Editing a minibinder against a Sulfolobales nucleotidyl transferase domain protein

The target was a polymerase nucleotidyl transferase domain-containing protein from Sulfolobales.

Target sequence: MRARNVSDAWKRFSLLSDLLELYKNEETQFKEYVSYLCERNYTVILFGSRARGDYKIYSDYDLLVIGEEMPKLPPTDAIELHFVKKEKLEDKIREFNTIVIDAFYEGKVICDKLNIYEDNKRKVLEKIKGLKRVKEGWVRENQH

Starting binder sequence: MSVEEIYEKLKEAFGDSVEKIFDAFENGKLTKELIEEVRKKNPDLSDDQVQLRAFKKLVKIYLQ

In silico complex, binder last:
């Protein structure tokens, strides 16, 4: 009755191998989901570790999606969807909404069907003038 | 594919953290509670798919 130990080890390796395949499928699902959004009237910005380039295989895909109405939900929990109505975007920048500020600061625009990216990037860069990015968020430079 | 080849691919993907993943699995951290949490949120998935999603969750918890 010793075959169980070998079978259990093989099951653990099989699960890890399946997990690697799951991550490959999530990347495909991400590409399909952003393609779907970009065929519609949205502005889509990838941000977070995947935009910075310091991601891990298990990292989420952080998306800021701007438009008139909430899109259908992502097909995988690996996609972190953040939706902002177009008419609320300027308010979010004024309030220093950290999701919106981070997305415009570090993000990579995937598509800009609303033609709003450049103007709002400029507003964000003005809003963060005199601030620097740290681990905890944004702090004022040289004010002690 | 051999066990050694699978281990090398996992080491490439997870680096030194592969050992933590094996330790978590061996210590029974893939619990019935985690599996049932995933099943409730994903009622259309097969049992094998639920187990895989629960394992994904476990790996993320252990590596973050």
């Amino acid at each position: 009755m010793r075959a169980r130990n070998v079978s259990d080890a093989w099951k653990r390796f099989s699960l890890l191998s399946d997990l690697l395949e799951l991550y490959k499928n999530e990347e495909t699902q991400f590409k399909e989901y952003v393609s779907y959004l970009c065929e519609r009237n949205y502005t889509v910005i990838l941000f977070g570790s995947r935009a910075r380039g310091d991601y891990k295989i298990y990292s989420d895909y952080d998306l800021l999606v701007i438009g008139e109405e909430m899109p259908k939900l992502p097909p995988t929990d690996a996609i972190e969807l953040h939706f902002v109505k177009k008419e609320k975007l300027e308010d979010k920048i004024r309030e220093f909404n950290t999701i919106v500020i981070d997305a415009f600061y570090e993000g990579k625009v995937i598509c800009d069907k609303l033609n709003i990216y450049e103007d709002n990037k400029r507003k964000v860069l003005e809003k963060i003038k005199g601030l620097k990015r740290v681990k905890e968020g944004w702090v004022r430079e040289n004010q002690h | 594919m051999s066990v050694e080849e699978i281990y090398e691919k996992l080491k490439e993907a997870f680096g030194d953290s592969v050992e933590k993943i094996f330790d978590a699995f061996e210590n029974g951290k893939l619990t019935k509670e985690l599996i049932e949490e995933v099943r409730k949120k994903n009622p259309d998935l097969s049992d094998d798919q639920v187990q895989l999603r629960a394992f994904k969750k476990l790996v993320k918890i252990y590596l973050q």

All structures and effects on binding described here were computational predictions, not measurements.

The first design put arginine in place of binder Lys60, which formed a salt bridge with target Asp60. The edit was predicted to be harmless but was not kept. Arginine made the same bridge, suggesting that either positive side chain served.

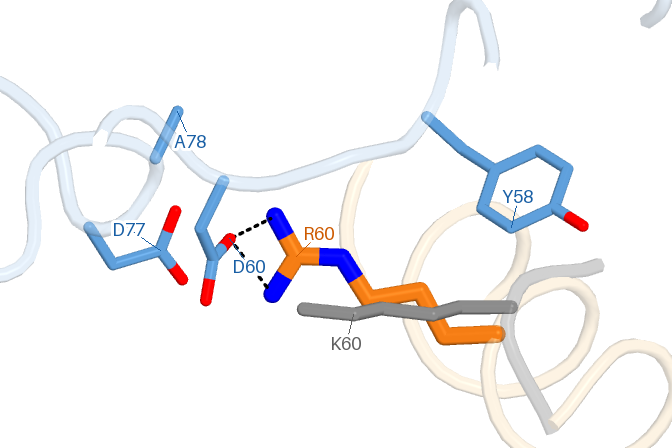
Arginine (orange) in place of Lys60 (gray), with target Tyr58, Asp60 and Asp77 (blue). In every panel, a dashed line is a polar contact in that particular model; the text goes by what most predictions agree on, which may be fewer bonds.

Alanine then replaced binder Glu36, which had no steady target contact. This was expected to help, and the design became the best so far. Ala36 also stayed clear, while binder Glu19 gained a salt bridge to target Arg12 and binder Val59 left target Leu19. Any benefit was presumably indirect.

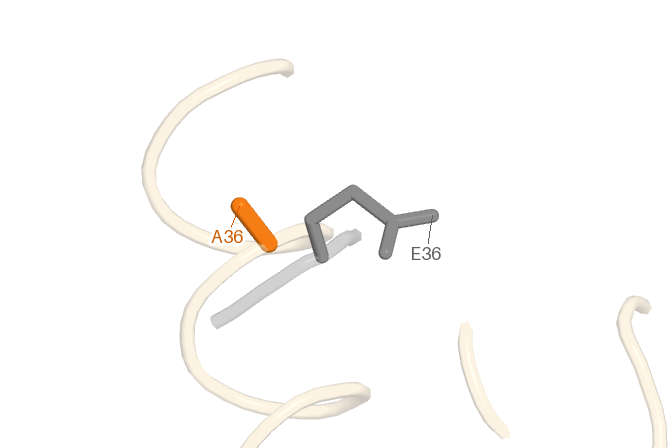
Alanine in place of Glu36, with no target residue nearby.

Next came alanine in place of binder Phe22, which lay against target Arg12, Leu15 and Leu16. The edit was predicted to be tolerated but was not adopted. Alanine touched target Arg12 and Phe13, and binder Phe14 and Ile21 reached target Leu16, perhaps compensating for the missing ring.

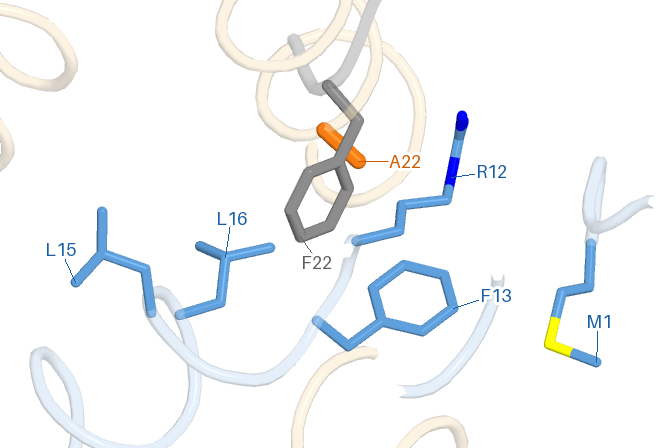
Alanine in place of Phe22, with target Arg12, Phe13, Leu15 and Leu16.

Arginine was tried in place of binder Glu26, a salt-bridge partner of target Arg12. The result was a predicted loss. Two positive charges now sat close together, and binder Asp23 also lost its bridge to that arginine, making repulsion the likely cause.

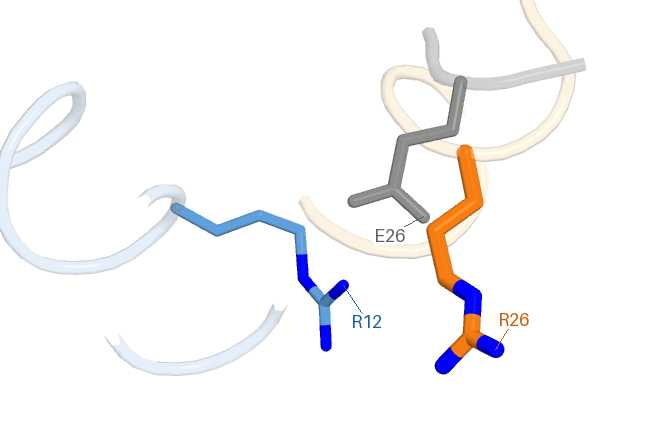
Arginine in place of binder Glu26, with target Arg12.

Another design combined tryptophan in place of binder Leu10, aspartate in place of Glu26 and methionine in place of Leu52. On the target, the first had touched Leu16 and Leu20, the second Arg12, and the third Asp18, Leu19 and Leu22. This was expected to be a weaker binder. Tryptophan added target Leu19, aspartate kept the salt bridge, and methionine traded target Leu22 for Leu15. These contacts did not single out a cause.

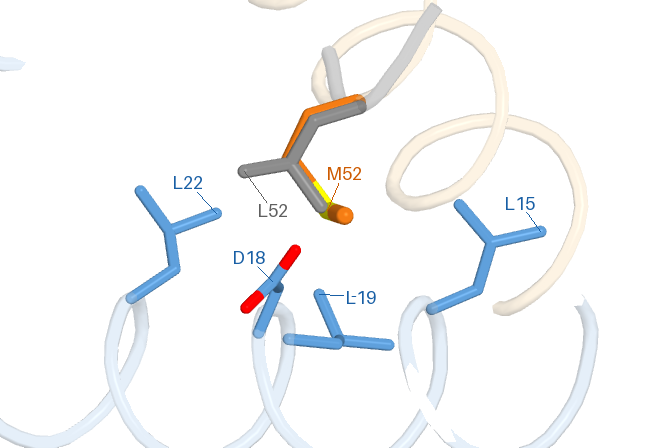
Methionine in place of Leu52, with target Leu15, Asp18, Leu19 and Leu22.

Valine, alanine and leucine replaced binder Tyr7, Val18 and Lys56, respectively. Tyr7 had no steady contact, Val18 grazed target Leu16, and the lysine lay along target Leu19 and Leu22 while bridging to target Glu26 and Asp77. The predicted loss was large. The binder could no longer be placed with confidence. Removing the lysine's charge was a plausible cause, though the edits were not separated.

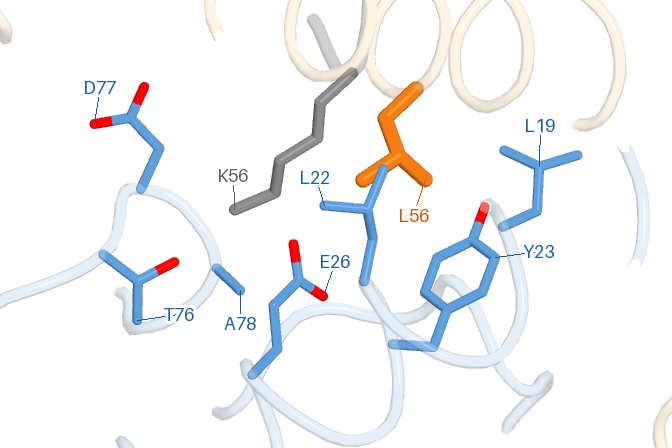
Leucine in place of Lys56, with target Leu19, Leu22, Glu26 and Asp77.

Tyrosine went in place of binder Leu52, which rested on target Asp18, Leu19 and Leu22. It was predicted to be very damaging. No reliable pose emerged, but the large ring may not have fitted so close to the target helix.

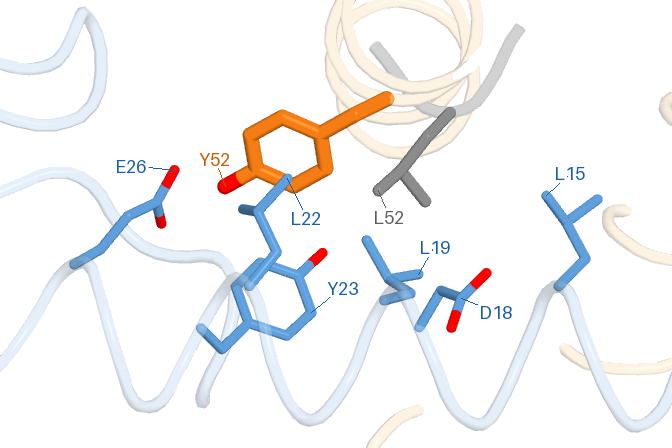
Tyrosine in place of Leu52, laid onto the earlier design's pose, with target Asp18, Leu19 and Leu22.

Methionine replaced binder Phe55, whose ring covered target Leu15, Leu16 and Leu19. The edit was expected to hurt. Methionine missed target Leu19, and despite new contacts elsewhere, binder Glu19 and Asp23 lost their bridges to target Arg12. A broad ring probably covered the leucine patch better than a thin, flexible chain.

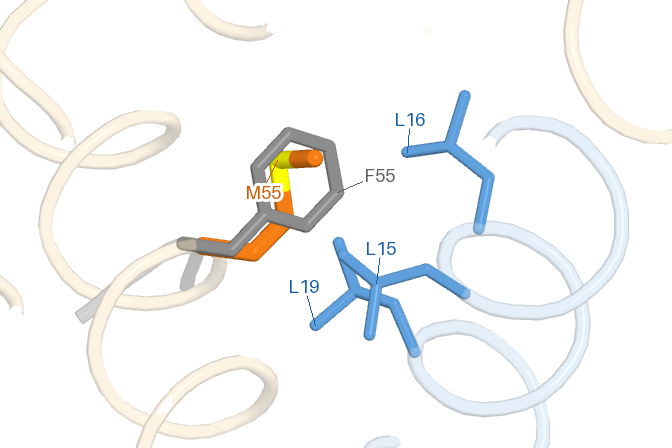
Methionine in place of Phe55, with target Leu15, Leu16 and Leu19.

Tyrosine was put in place of binder Ser2, a loop residue without steady target contact. Predicted binding was essentially unchanged, and serine stayed. The ring found no partner either, which likely explained the indifference.

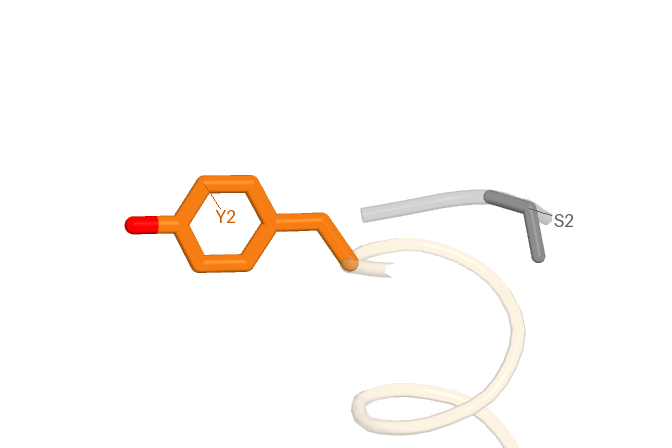
Tyrosine in place of Ser2, with the old binder laid onto the new pose and no target residue nearby.

Glutamine then replaced binder Lys60, the partner of target Asp60. This was predicted to be very harmful. Glutamine only brushed target Tyr58 and Asp60, and binder Glu19 and Asp23 parted from target Arg12. Since arginine had been tolerated, positive charge appeared to matter here, and a neutral polar group seemed a poor substitute.

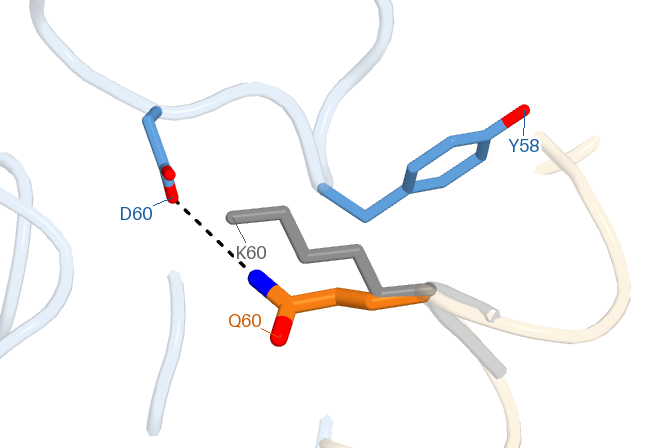
Glutamine in place of Lys60, with target Tyr58 and Asp60.

The next design had phenylalanine in place of binder Ile6, methionine in place of Leu10 and lysine in place of Leu52. On the target, the first had touched Phe13, the second Leu16 and Leu20, and the third Asp18, Leu19 and Leu22. It was expected to be a much weaker binder. Phenylalanine added contacts and methionine preserved the old ones, while lysine bridged to target Asp18 but left both leucines. The bridge may not have repaid the lost hydrophobic packing, although the other edits could have contributed.

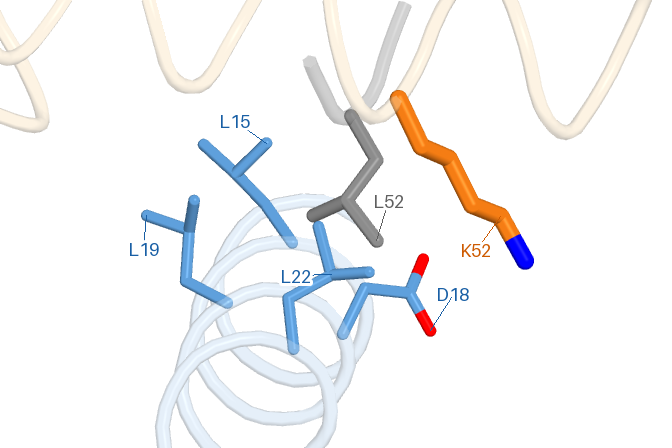
Lysine in place of Leu52, with target Asp18, Leu19 and Leu22.

Phenylalanine was tried in place of binder Leu10, which sat against target Leu16 and Leu20. A predicted gain made this the best design so far. The ring met target Leu16 and Leu19, binder Glu26 gained a bridge to target Arg4, and binder Val3 left target Trp10. The larger, flat side chain probably fitted the leucine surface more fully.

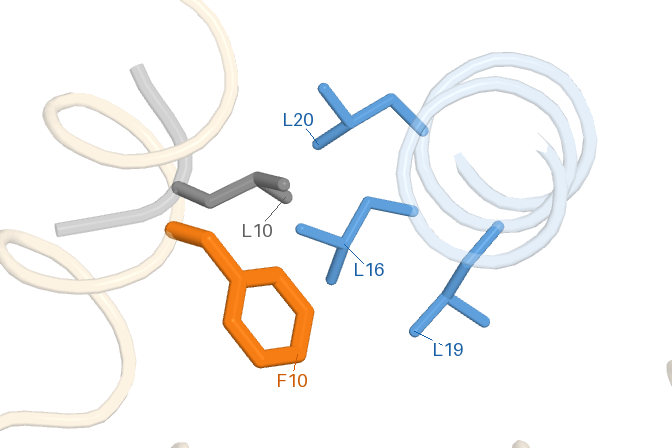
Phenylalanine in place of Leu10, with target Leu16, Leu19 and Leu20.

Proline, leucine and arginine replaced binder Val3, Val18 and Gln51, respectively. Only Val3 had a steady contact, with target Phe13. The combination was predicted to be advantageous, and all three edits were carried forward. Proline kept that contact, leucine grazed target Leu16, and arginine found no steady partner. Binder Phe10 also reached target Tyr23, and binder Asp23 bridged to target Arg2. The binder may have settled differently, but no single edit could be credited.

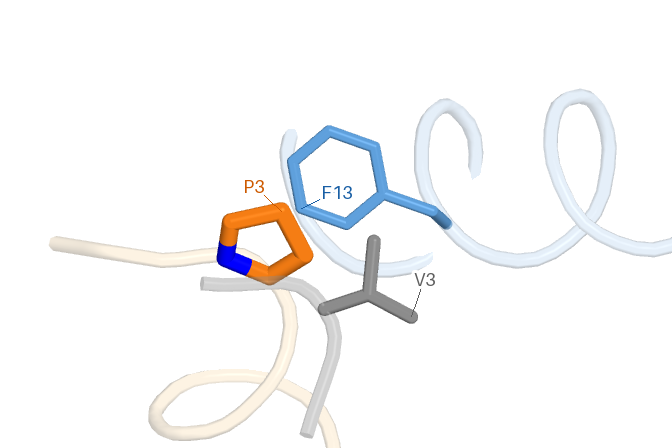
Proline in place of Val3, with target Phe13.

Histidine in place of binder Lys9 came with tyrosine in place of Phe10 and isoleucine in place of Lys56. Lys9 had touched target Leu20, and the ring target Leu16, Leu19, Leu20 and Tyr23. Binder Lys56 had spanned target Leu19 and Leu22 and bridged to target Glu26 and Asp77. The edits were expected to hurt greatly. Histidine moved to target Ile57, tyrosine lost target Tyr23 but hydrogen-bonded to the backbone of target Leu20, and isoleucine kept the leucine contacts without the bridges. Lost charge at position 56 was again a likely, though unisolated, cause.

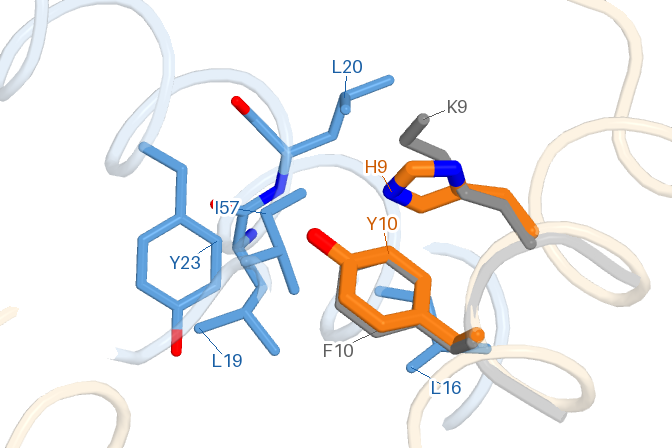
Tyrosine in place of Phe10 and histidine in place of Lys9, with target Leu16, Leu20, Tyr23 and Ile57.

Arginine replaced binder Lys9, which leaned on target Leu20. The edit was predicted to be neutral and was set aside. Arginine only skimmed target Leu20 and Ile57, and binder Asp23 lost its bridge to target Arg2, suggesting that neither original contact contributed much.

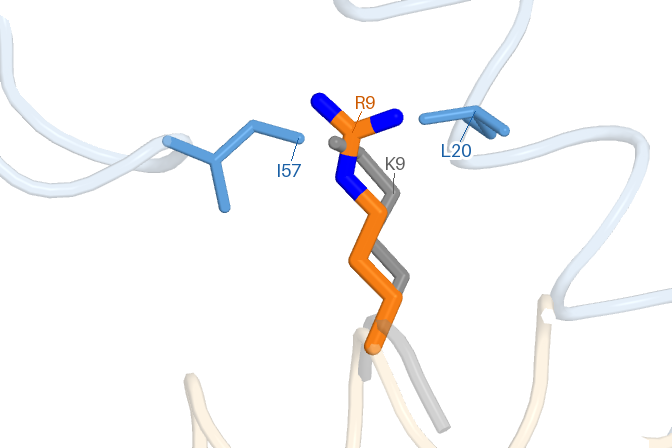
Arginine in place of Lys9, with target Leu20 and Ile57.

Leucine, aspartate and alanine replaced binder Phe10, Phe14 and Phe22, respectively. On the target, the first ring had covered Leu16, Leu19, Leu20 and Tyr23, the second Leu19 and Tyr58, and the third Arg12 and Leu16. A large predicted loss followed. Leucine and alanine retained only target Leu16, and aspartate scarcely reached target Tyr58. Because alanine at 22 had earlier been tolerated, reduced packing at 10 and a charge beside hydrophobic surface at 14 seemed the likelier causes.

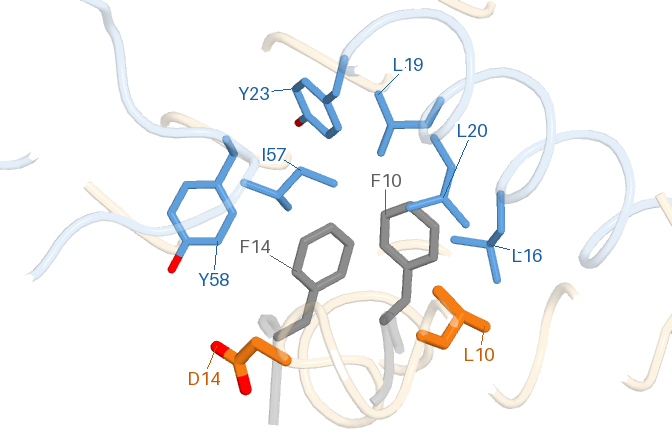
Leucine in place of Phe10 and aspartate in place of Phe14, with target Leu16, Leu19, Tyr23 and Tyr58.

Another design put glycine in place of binder Asp23, valine in place of Leu52 and arginine in place of Lys56. On the target, the aspartate had bridged to Arg2 and Arg12, the leucine had touched Asp18, Leu19 and Leu22, and the lysine had met those leucines plus Glu26 and Asp77. The set was predicted to be tolerated but was not kept. Glycine lost both bridges, and valine exchanged target Leu22 for Leu15. Arginine lost target Asp77, kept the bridge to target Glu26 and added target Tyr23. A compact hydrophobic residue at 52 and a positive charge at 56 apparently sufficed.

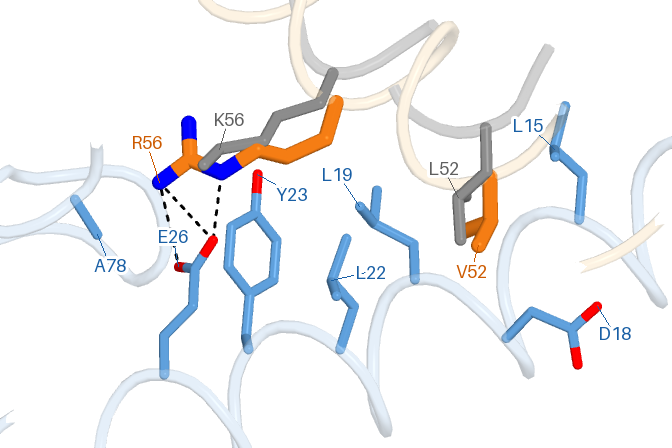
Arginine in place of Lys56 and valine in place of Leu52, with target Leu15, Leu19, Leu22, Tyr23 and Glu26.

Valine replaced both binder Tyr7 and Ala13, and tyrosine replaced Phe22. On the target, the first had touched Met1, the second had grazed Ile57 and Tyr58, and the third had lain against Arg12 and Leu16. This was expected to be a weaker binder than the best design so far. The valines met target Phe13 and Tyr58, respectively, and the tyrosine added a hydrogen bond to the backbone of target Arg12. However, binder Phe10 lost target Tyr23 and binder Phe14 lost target Leu19, which may have outweighed the additions.

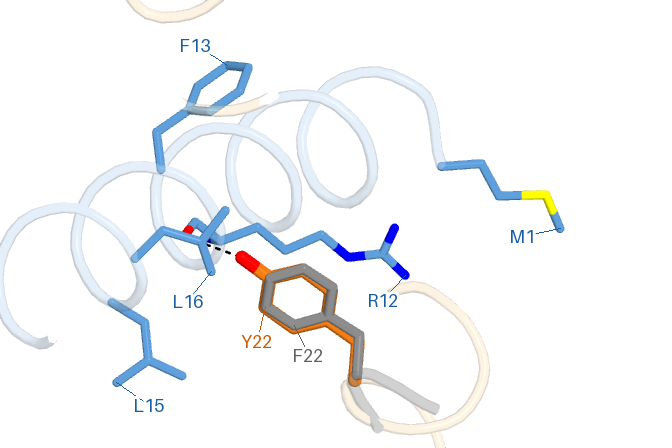
Tyrosine in place of Phe22, with target Arg12, Phe13, Leu15 and Leu16.

The best design overall carried proline in place of Val3, phenylalanine in place of Leu10, leucine in place of Val18, alanine in place of Glu36 and arginine in place of Gln51. It was expected to be a much stronger binder than the start, and its interface was modelled with confidence.

Final binder sequence: MSPEEIYEKFKEAFGDSLEKIFDAFENGKLTKELIAEVRKKNPDLSDDQVRLRAFKKLVKIYLQ

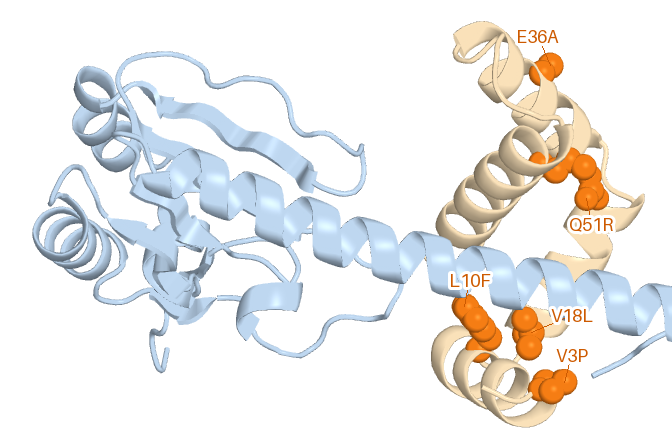
The final complex, with the target pale blue, the binder pale orange and side chains that differ from the start as orange spheres.

The predictions favored a binder that covered the target's helical patch of Leu15, Leu16, Leu19, Leu20 and Leu22 with hydrophobic side chains: phenylalanine at binder positions 10 and 55, probably also at 14, and a compact residue such as leucine or valine at 52. Around that patch they favored complementary charges, with lysine or arginine at 60 for target Asp60, probably the same at 56 for target Glu26, and an acidic residue at binder position 26 for target Arg12. Binder positions 2, 9, 22 and 23 allowed some change. The predictions disfavored a neutral residue at 60, a positive one at 26, tyrosine at 52 and methionine at 55, along with combinations that removed the charge at 56 or introduced one at 14 or 52. Designs that gained a polar contact while giving up packing on the leucine patch tended to be predicted weaker.